# Tuning a nanobody against a heavy-metal-associated domain

The target was a heavy-metal-associated domain-containing protein from Lactobacillales, and the binder was a 120-residue nanobody (VHH).

Target sequence: MKQVISIENMSCQNCAKHVTEQLKALPGVSQVEVSLEDNVAQVETNQEHSLQDYQAALEDTIYKAIAVN

Starting nanobody: EVQLAESGGGLVEPGGSLRLSCAASGRIAYISIMGWGRQAPGKQRELVATITSRGTALYVDSVKGRFTISRDNAKNTVYLQMNSLKPEDTAVYYCNALAYDYDDDPLDSWGQGTQVTVSS

This is the structural model for those sequences.
């Protein structure tokens, strides 16, 4: 299944790498594709995650998950 | 470079318990997320439990209520308490850590694995 997460503070090229690795640490996540232009991460997962799960995955970073669509 | 040292695997009867430990070492600025994955024969490795530096734990549904992840940040150590073990839990269990070096580069590391076998 695919989830699209809106993420704030992704302003640099290395931001995508950090967000990708943090989100891949969620159980069931197989792929993460980040769009700096759209301020989203597309997550392919076999386990649906809540906004709270995505916020927790990023809680040690400057990036903030604000919505799951 | 991050080194992960697992221990605690073994053979146990259904309904039994095991506790896994994993210590991280190396040139690490901080460790963000630690966790445990497992790989059963013929299957892909899957994360089963993760825990953040603030102690927020997430589990796959198949282990909720039976497994408890915990972490000691002072020792860079993560634990997995596995209770009510089932034959379906039989797998090699791998420690996982997402760390950052002093250049703020992510280092995603996995241990060598420890065998857990649940058999009557």
């Amino acid at each position: 299944m695919k989830q699209v997460i809106s993420i704030e503070n992704m302003s640099c090229q290395n931001c995508a790498k950090h967000v990708t690795e943090q989100l891949k640490a969620l159980p069931g996540v197989s792929q993460v594709e980040v769009s700096l232009e759209d301020n989203v991460a597309q997550v392919e997962t076999n386990q649906e995650h809540s906004l709270q799960d995505y916020q927790a995955a990023l809680e040690d970073t400057i990036y903030k998950a604000i919505a799951v669509n | 470079e991050v080194q992960l040292a697992e221990s605690g695997g073994g053979l146990v009867e259904p309904g039994g318990s095991l506790r896994l430990s994993c210590a991280a070492s190396g040139r690490i600025a901080y460790i963000s997320i630690m966790g445990w994955g497992r790989q059963a024969p013929g299957k892909q490795r899957e994360l089963v439990a993760t825990i953040t530096s603030r102690g927020t734990a997430l589990y796959v549904d198949s282990v909720k209520g039976r497994f408890t992840i915990s972490r000691d940040n002072a020792k860079n150590t993560v634990y997995l308490q596995m209770n009510s073990l089932k034959p379906e839990d039989t797998a090699v269990y791998y420690c996982n850590a997402l760390a950052y070096d002093y250049d703020d580069d992510p280092l995603d590391s996995w241990g060598q694995g420890t065998q857990v076998t649940v058999s009557s």

The site spanned two helical stretches of the target, N14 to A25 and Q52 to E59, plus loop residues including P27, Q47 and D60. Numbering runs sequentially along each chain, without an antibody scheme.

All structures and outcomes here were computed, and no affinity was measured. Each mutant carried two nanobody changes and was compared with the current lead, initially the starting design.

## Y30T and P106L

Predicted affinity stayed about level, so neither change was kept. CDR1 position 30 had no steady contact with either side chain. In CDR3, proline had rested against target K17 and E21, while leucine reached only E21, a loss the model apparently tolerated.

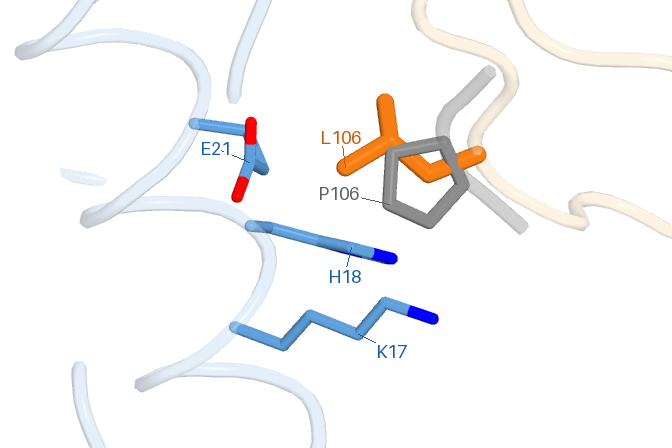
P106L beside target K17, H18 and E21, with the old side chain gray, the new one orange and target residues blue. Here and below, any dashes link polar atoms that lie close in one sampled model; some don't hold up in repeat predictions, and the text doesn't count them.

## T56R and L107S

This mutant came out ahead in the prediction and became the current lead. In CDR2, arginine lay against target A56 just as threonine had, and CDR3 position 107 made no steady contact before or after. Elsewhere, binder S32 settled against target D60, and the backbone of binder R54 gained a hydrogen bond to target E59. Extra positive charge may have suited this acidic region, but neither change was isolated.

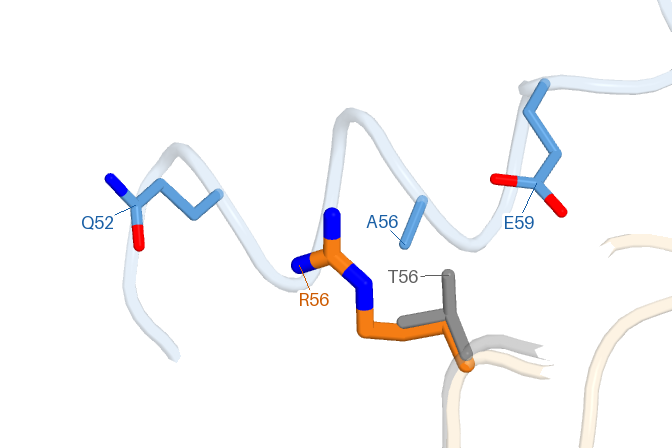
T56R with target Q52, A56 and E59.

## A29F and R56T

The pair was predicted to be tolerated, with no real gain, and was dropped. CDR1 position 29 stayed off the interface. The restored threonine touched target A56 and hydrogen-bonded to E59, which cast doubt on arginine as the source of the previous gain.

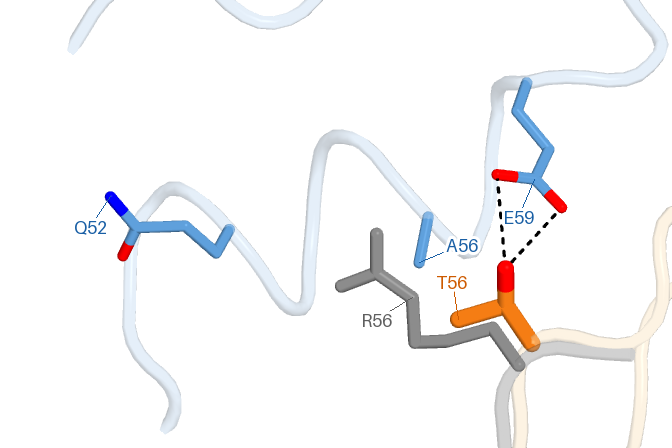
R56T with target Q52, A56 and E59.

## T52S and L58R

The calculation strongly disfavored this mutant and could not place it reliably on the target. In the current lead's CDR2, T52 touched target A56 and hydrogen-bonded to E59, while L58 lay against P27 and D53. Losing threonine's methyl group or putting a charge on a partly nonpolar patch could each have been costly.

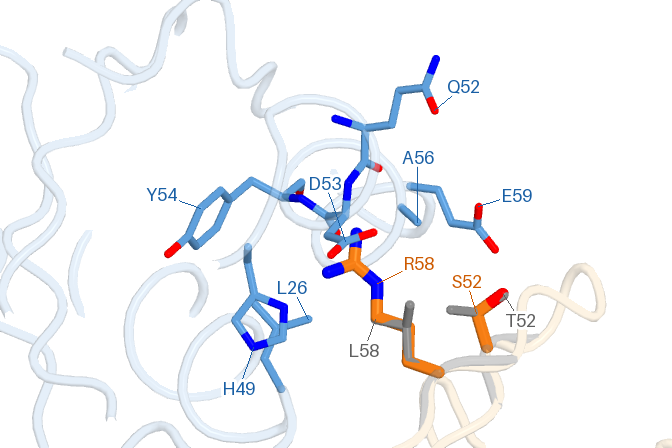
L58R and T52S laid onto the earlier design's pose, near target L26, D53, A56 and E59.

## S32Y and T52Y

Predicted affinity fell sharply. CDR1 S32 had hydrogen-bonded to target Q22 and D60, whereas tyrosine only leaned against them. Binder Y52 gave up E59 for contact with A57 and a hydrogen bond to the Q22 backbone. The large rings probably fitted poorly where short side chains had made close polar contacts.

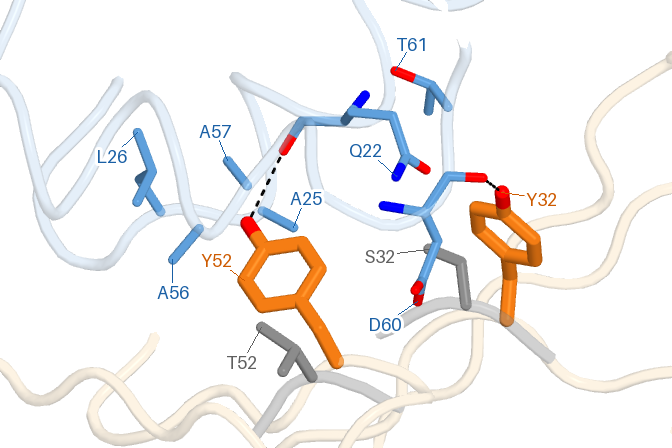
T52Y and S32Y among target Q22, A25, A57 and D60.

## Y59P and D108P

These changes made little difference to predicted binding and were not kept. Proline at CDR2 position 59, having no amide hydrogen, lost the backbone hydrogen bond to target Q47. A new contact between binder V60 and target P27 may have compensated. CDR3 position 108 only grazed target E21 either way.

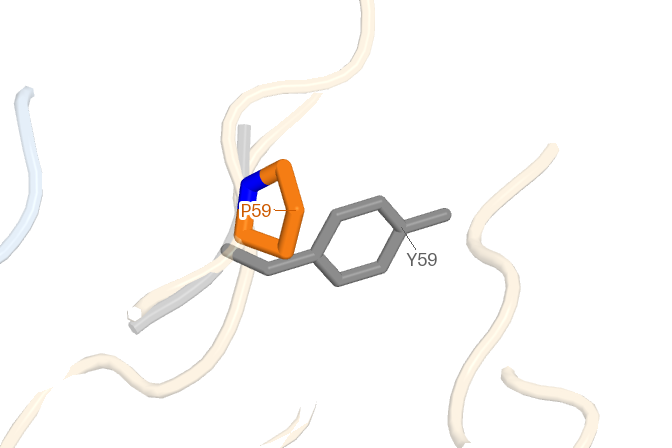
Y59P, with no target residue close enough to be drawn.

## T52E and Y100R

This mutant came out far behind in the prediction, with no trustworthy binding pose. Glutamate replaced a hydrogen-bond partner of target E59, inviting charge repulsion. Arginine removed the CDR3 tyrosine that had covered target H18 and hydrogen-bonded to Q22. Either could explain the result.

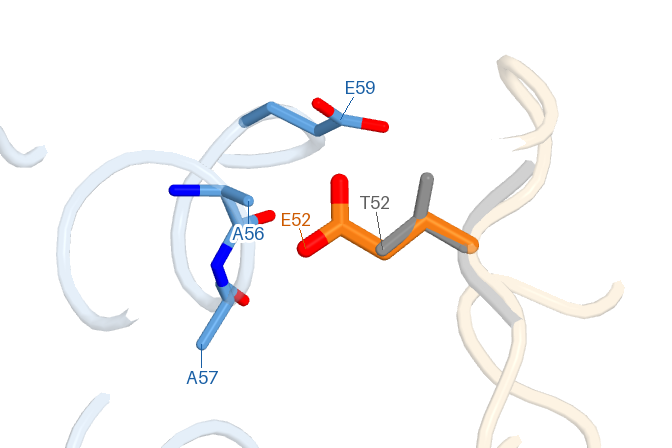
T52E laid onto the earlier design's pose, beside target A56, A57 and E59.

## S53R and L58H

The pair was predicted to be severely damaging. CDR2 S53 had hydrogen-bonded to target D60, and arginine merely touched it despite the complementary charge. Histidine kept leucine's contacts with target P27 and D53 and added a hydrogen bond to D53. Losing the serine bond, or making position 58 more polar, may have outweighed that addition.

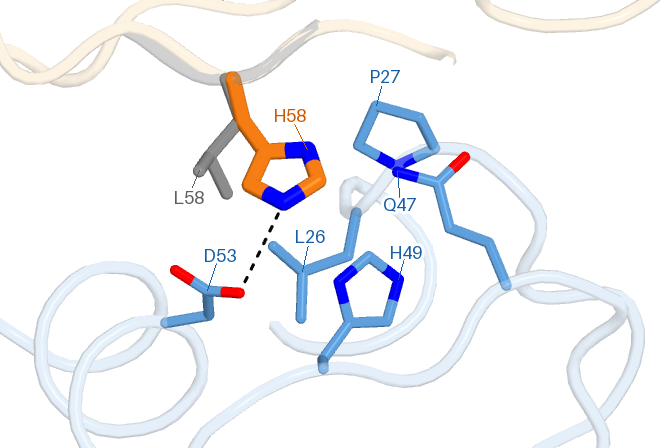
L58H with target L26, P27, Q47, H49 and D53.

## I33Y and D105Y

These changes were predicted to diminish binding greatly. CDR1 I33 had sat against target A25 and A57. Tyrosine left A57, spread over Q22, K24 and A25, and hydrogen-bonded to the E21 backbone, so its bulk may have disturbed the fit. CDR3 position 105 only brushed target K17 in both versions, though tyrosine removed a potentially useful negative charge.

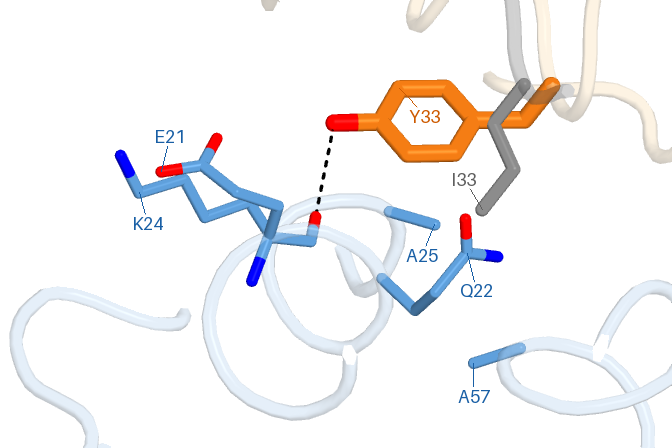
I33Y among target E21, Q22, K24, A25 and A57.

## L58F and Y102E

The calculation favored this mutant, which became the current lead. Phenylalanine kept leucine's contacts with target P27 and D53 and extended to L26 and A56, plausibly covering this largely nonpolar patch more fully. Framework D61 also gained hydrogen bonds to target Q47. CDR3 position 102 had no steady contact either way, making F58 the likelier, though unproven, contributor.

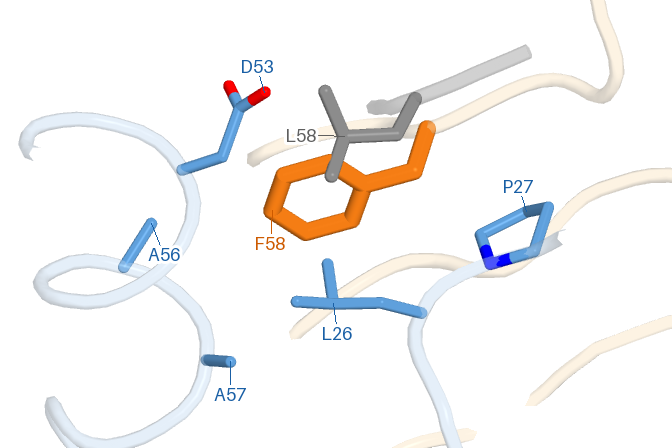
L58F with target L26, P27, D53, A56 and A57.

## Y30F and P106K

Predicted affinity fell, and the current lead stayed. By now binder Y30 hydrogen-bonded to target D60, and phenylalanine, lacking the hydroxyl, could only touch it. Lysine at 106 kept proline's contacts with target H18 and E21 and bonded to the H18 backbone, but lost K17, whose positive charge may have repelled it.

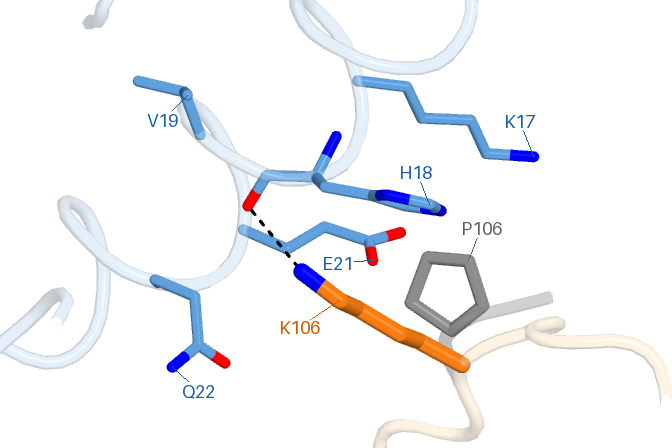
P106K with target K17, H18, E21 and Q22.

## T50S and F58V

This mutant was disfavored by the calculation. Serine at CDR2 position 50 preserved threonine's hydrogen bond to the target A25 backbone. Valine still touched target L26, P27 and D53 but fell short of A56, suggesting that the smaller side chain underfilled the patch.

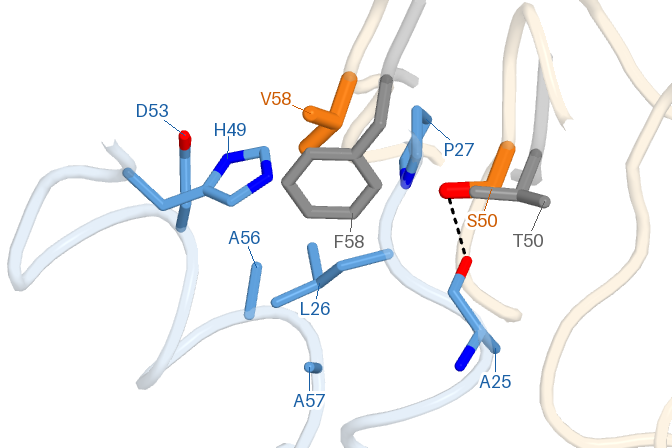
F58V and T50S near target A25, L26, P27, D53 and A56.

## S32T and P106V

The pair was predicted to boost binding and was carried forward as the current lead. Threonine retained serine's hydrogen bonds to target Q22 and D60 while adding a methyl group. Valine kept proline's contacts with target K17, H18 and E21, and its backbone gained a hydrogen bond to K17. Both changes preserved the existing fit, and either may have driven the gain.

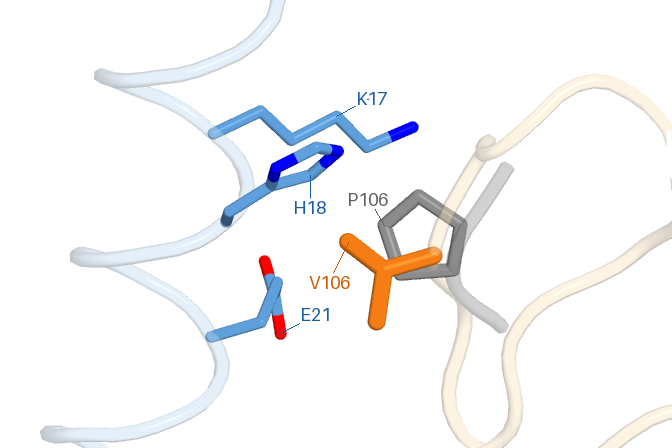
P106V with target K17, H18 and E21.

## T32K and F58V

Predicted affinity dropped steeply. Lysine traded threonine's hydrogen bonds with target Q22 and D60 for one to the D60 backbone, and binder Y30 lost D60 as well. Valine again missed target A56. The deeper fall than with T50S and F58V hinted that lysine did additional harm, although the current lead had changed in between.

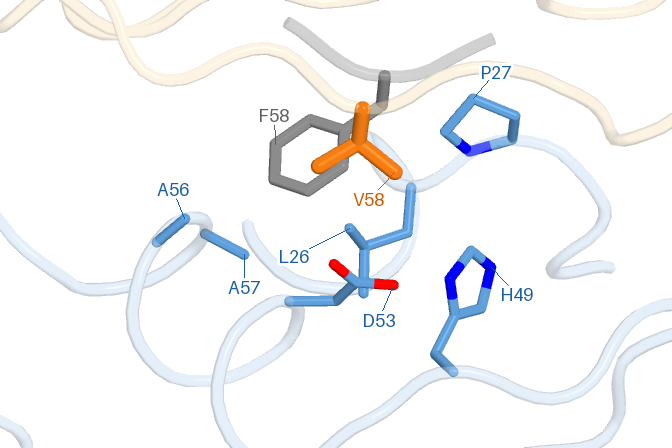
F58V with target L26, P27, D53 and A56.

## Y30H and L98G

The calculation put this mutant far behind. Histidine lost tyrosine's hold on target D60, and glycine removed the CDR3 leucine that had rested on target E21 and Q22. Binder T32 and Y100 also lost hydrogen bonds, to D60 and Q22 respectively, suggesting that the disruption spread.

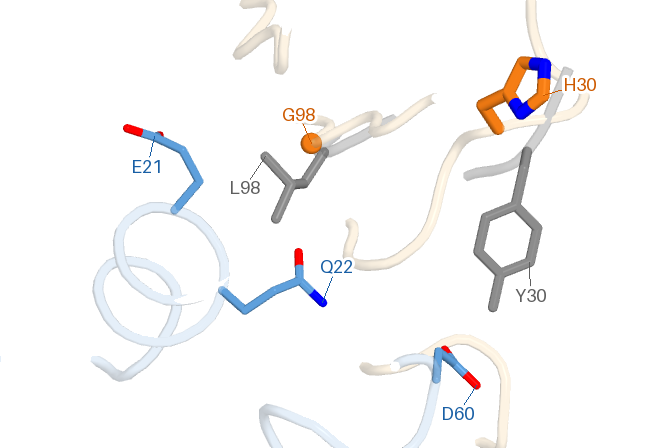
L98G and Y30H with target E21, Q22 and D60.

## Y59S and V106T

These changes were predicted to be highly damaging. Binder S59 kept the backbone hydrogen bond to target Q47, though binder D61 lost one to that residue. Threonine at 106 touched only target H18, giving up valine's contacts with K17 and E21. Since the two side chains are similar in shape, the added polarity may have been unwelcome.

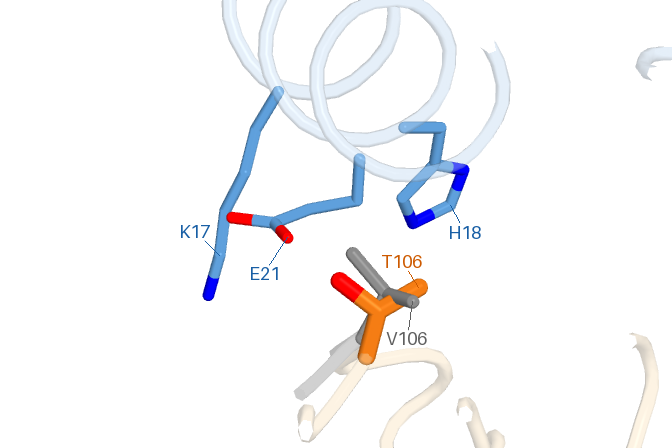
V106T with target K17, H18 and E21.

## The best design overall

The best design carried S32T, T56R, L58F, Y102E, P106V and L107S. It came out far ahead of the start in the prediction, with a confidently modelled interface that included salt bridges from binder R56 to target D53 and from binder D105 to target K17.

Final nanobody: EVQLAESGGGLVEPGGSLRLSCAASGRIAYITIMGWGRQAPGKQRELVATITSRGRAFYVDSVKGRFTISRDNAKNTVYLQMNSLKPEDTAVYYCNALAYDEDDDVSDSWGQGTQVTVSS

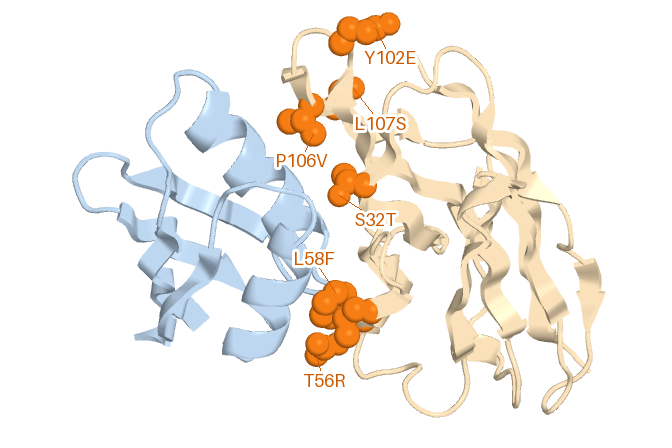
The final complex, with the target pale blue, the nanobody pale orange and side chains that differ from the start as orange spheres.

## What this target wants from a binder

Because changes came in pairs, these preferences are inferences. Around target Q22, E59 and D60, the predictions favored hydroxyl-bearing binder residues: compact T32, T52 and S53, plus the longer Y30 once it reached D60. Every mutant that replaced T52 fared much worse, even with serine.

Nonpolar side chains were favored elsewhere: phenylalanine at binder position 58 over target L26, P27 and A56, I33 against A25, L98 against E21 and Q22, and valine at 106 along K17, H18 and E21. Binder Y100 combined a ring against target H18 with a hydrogen bond to Q22. Positions 29, 56 and 108 appeared more forgiving.

The predictions argued against bulky residues at binder positions 32, 33 and 52, smaller or polar ones at 58, glycine at 98, and polar ones at 106. They also gave little support to adding positive charge simply because an acid was nearby: mutants with K32, R53 or R58 all came out far behind.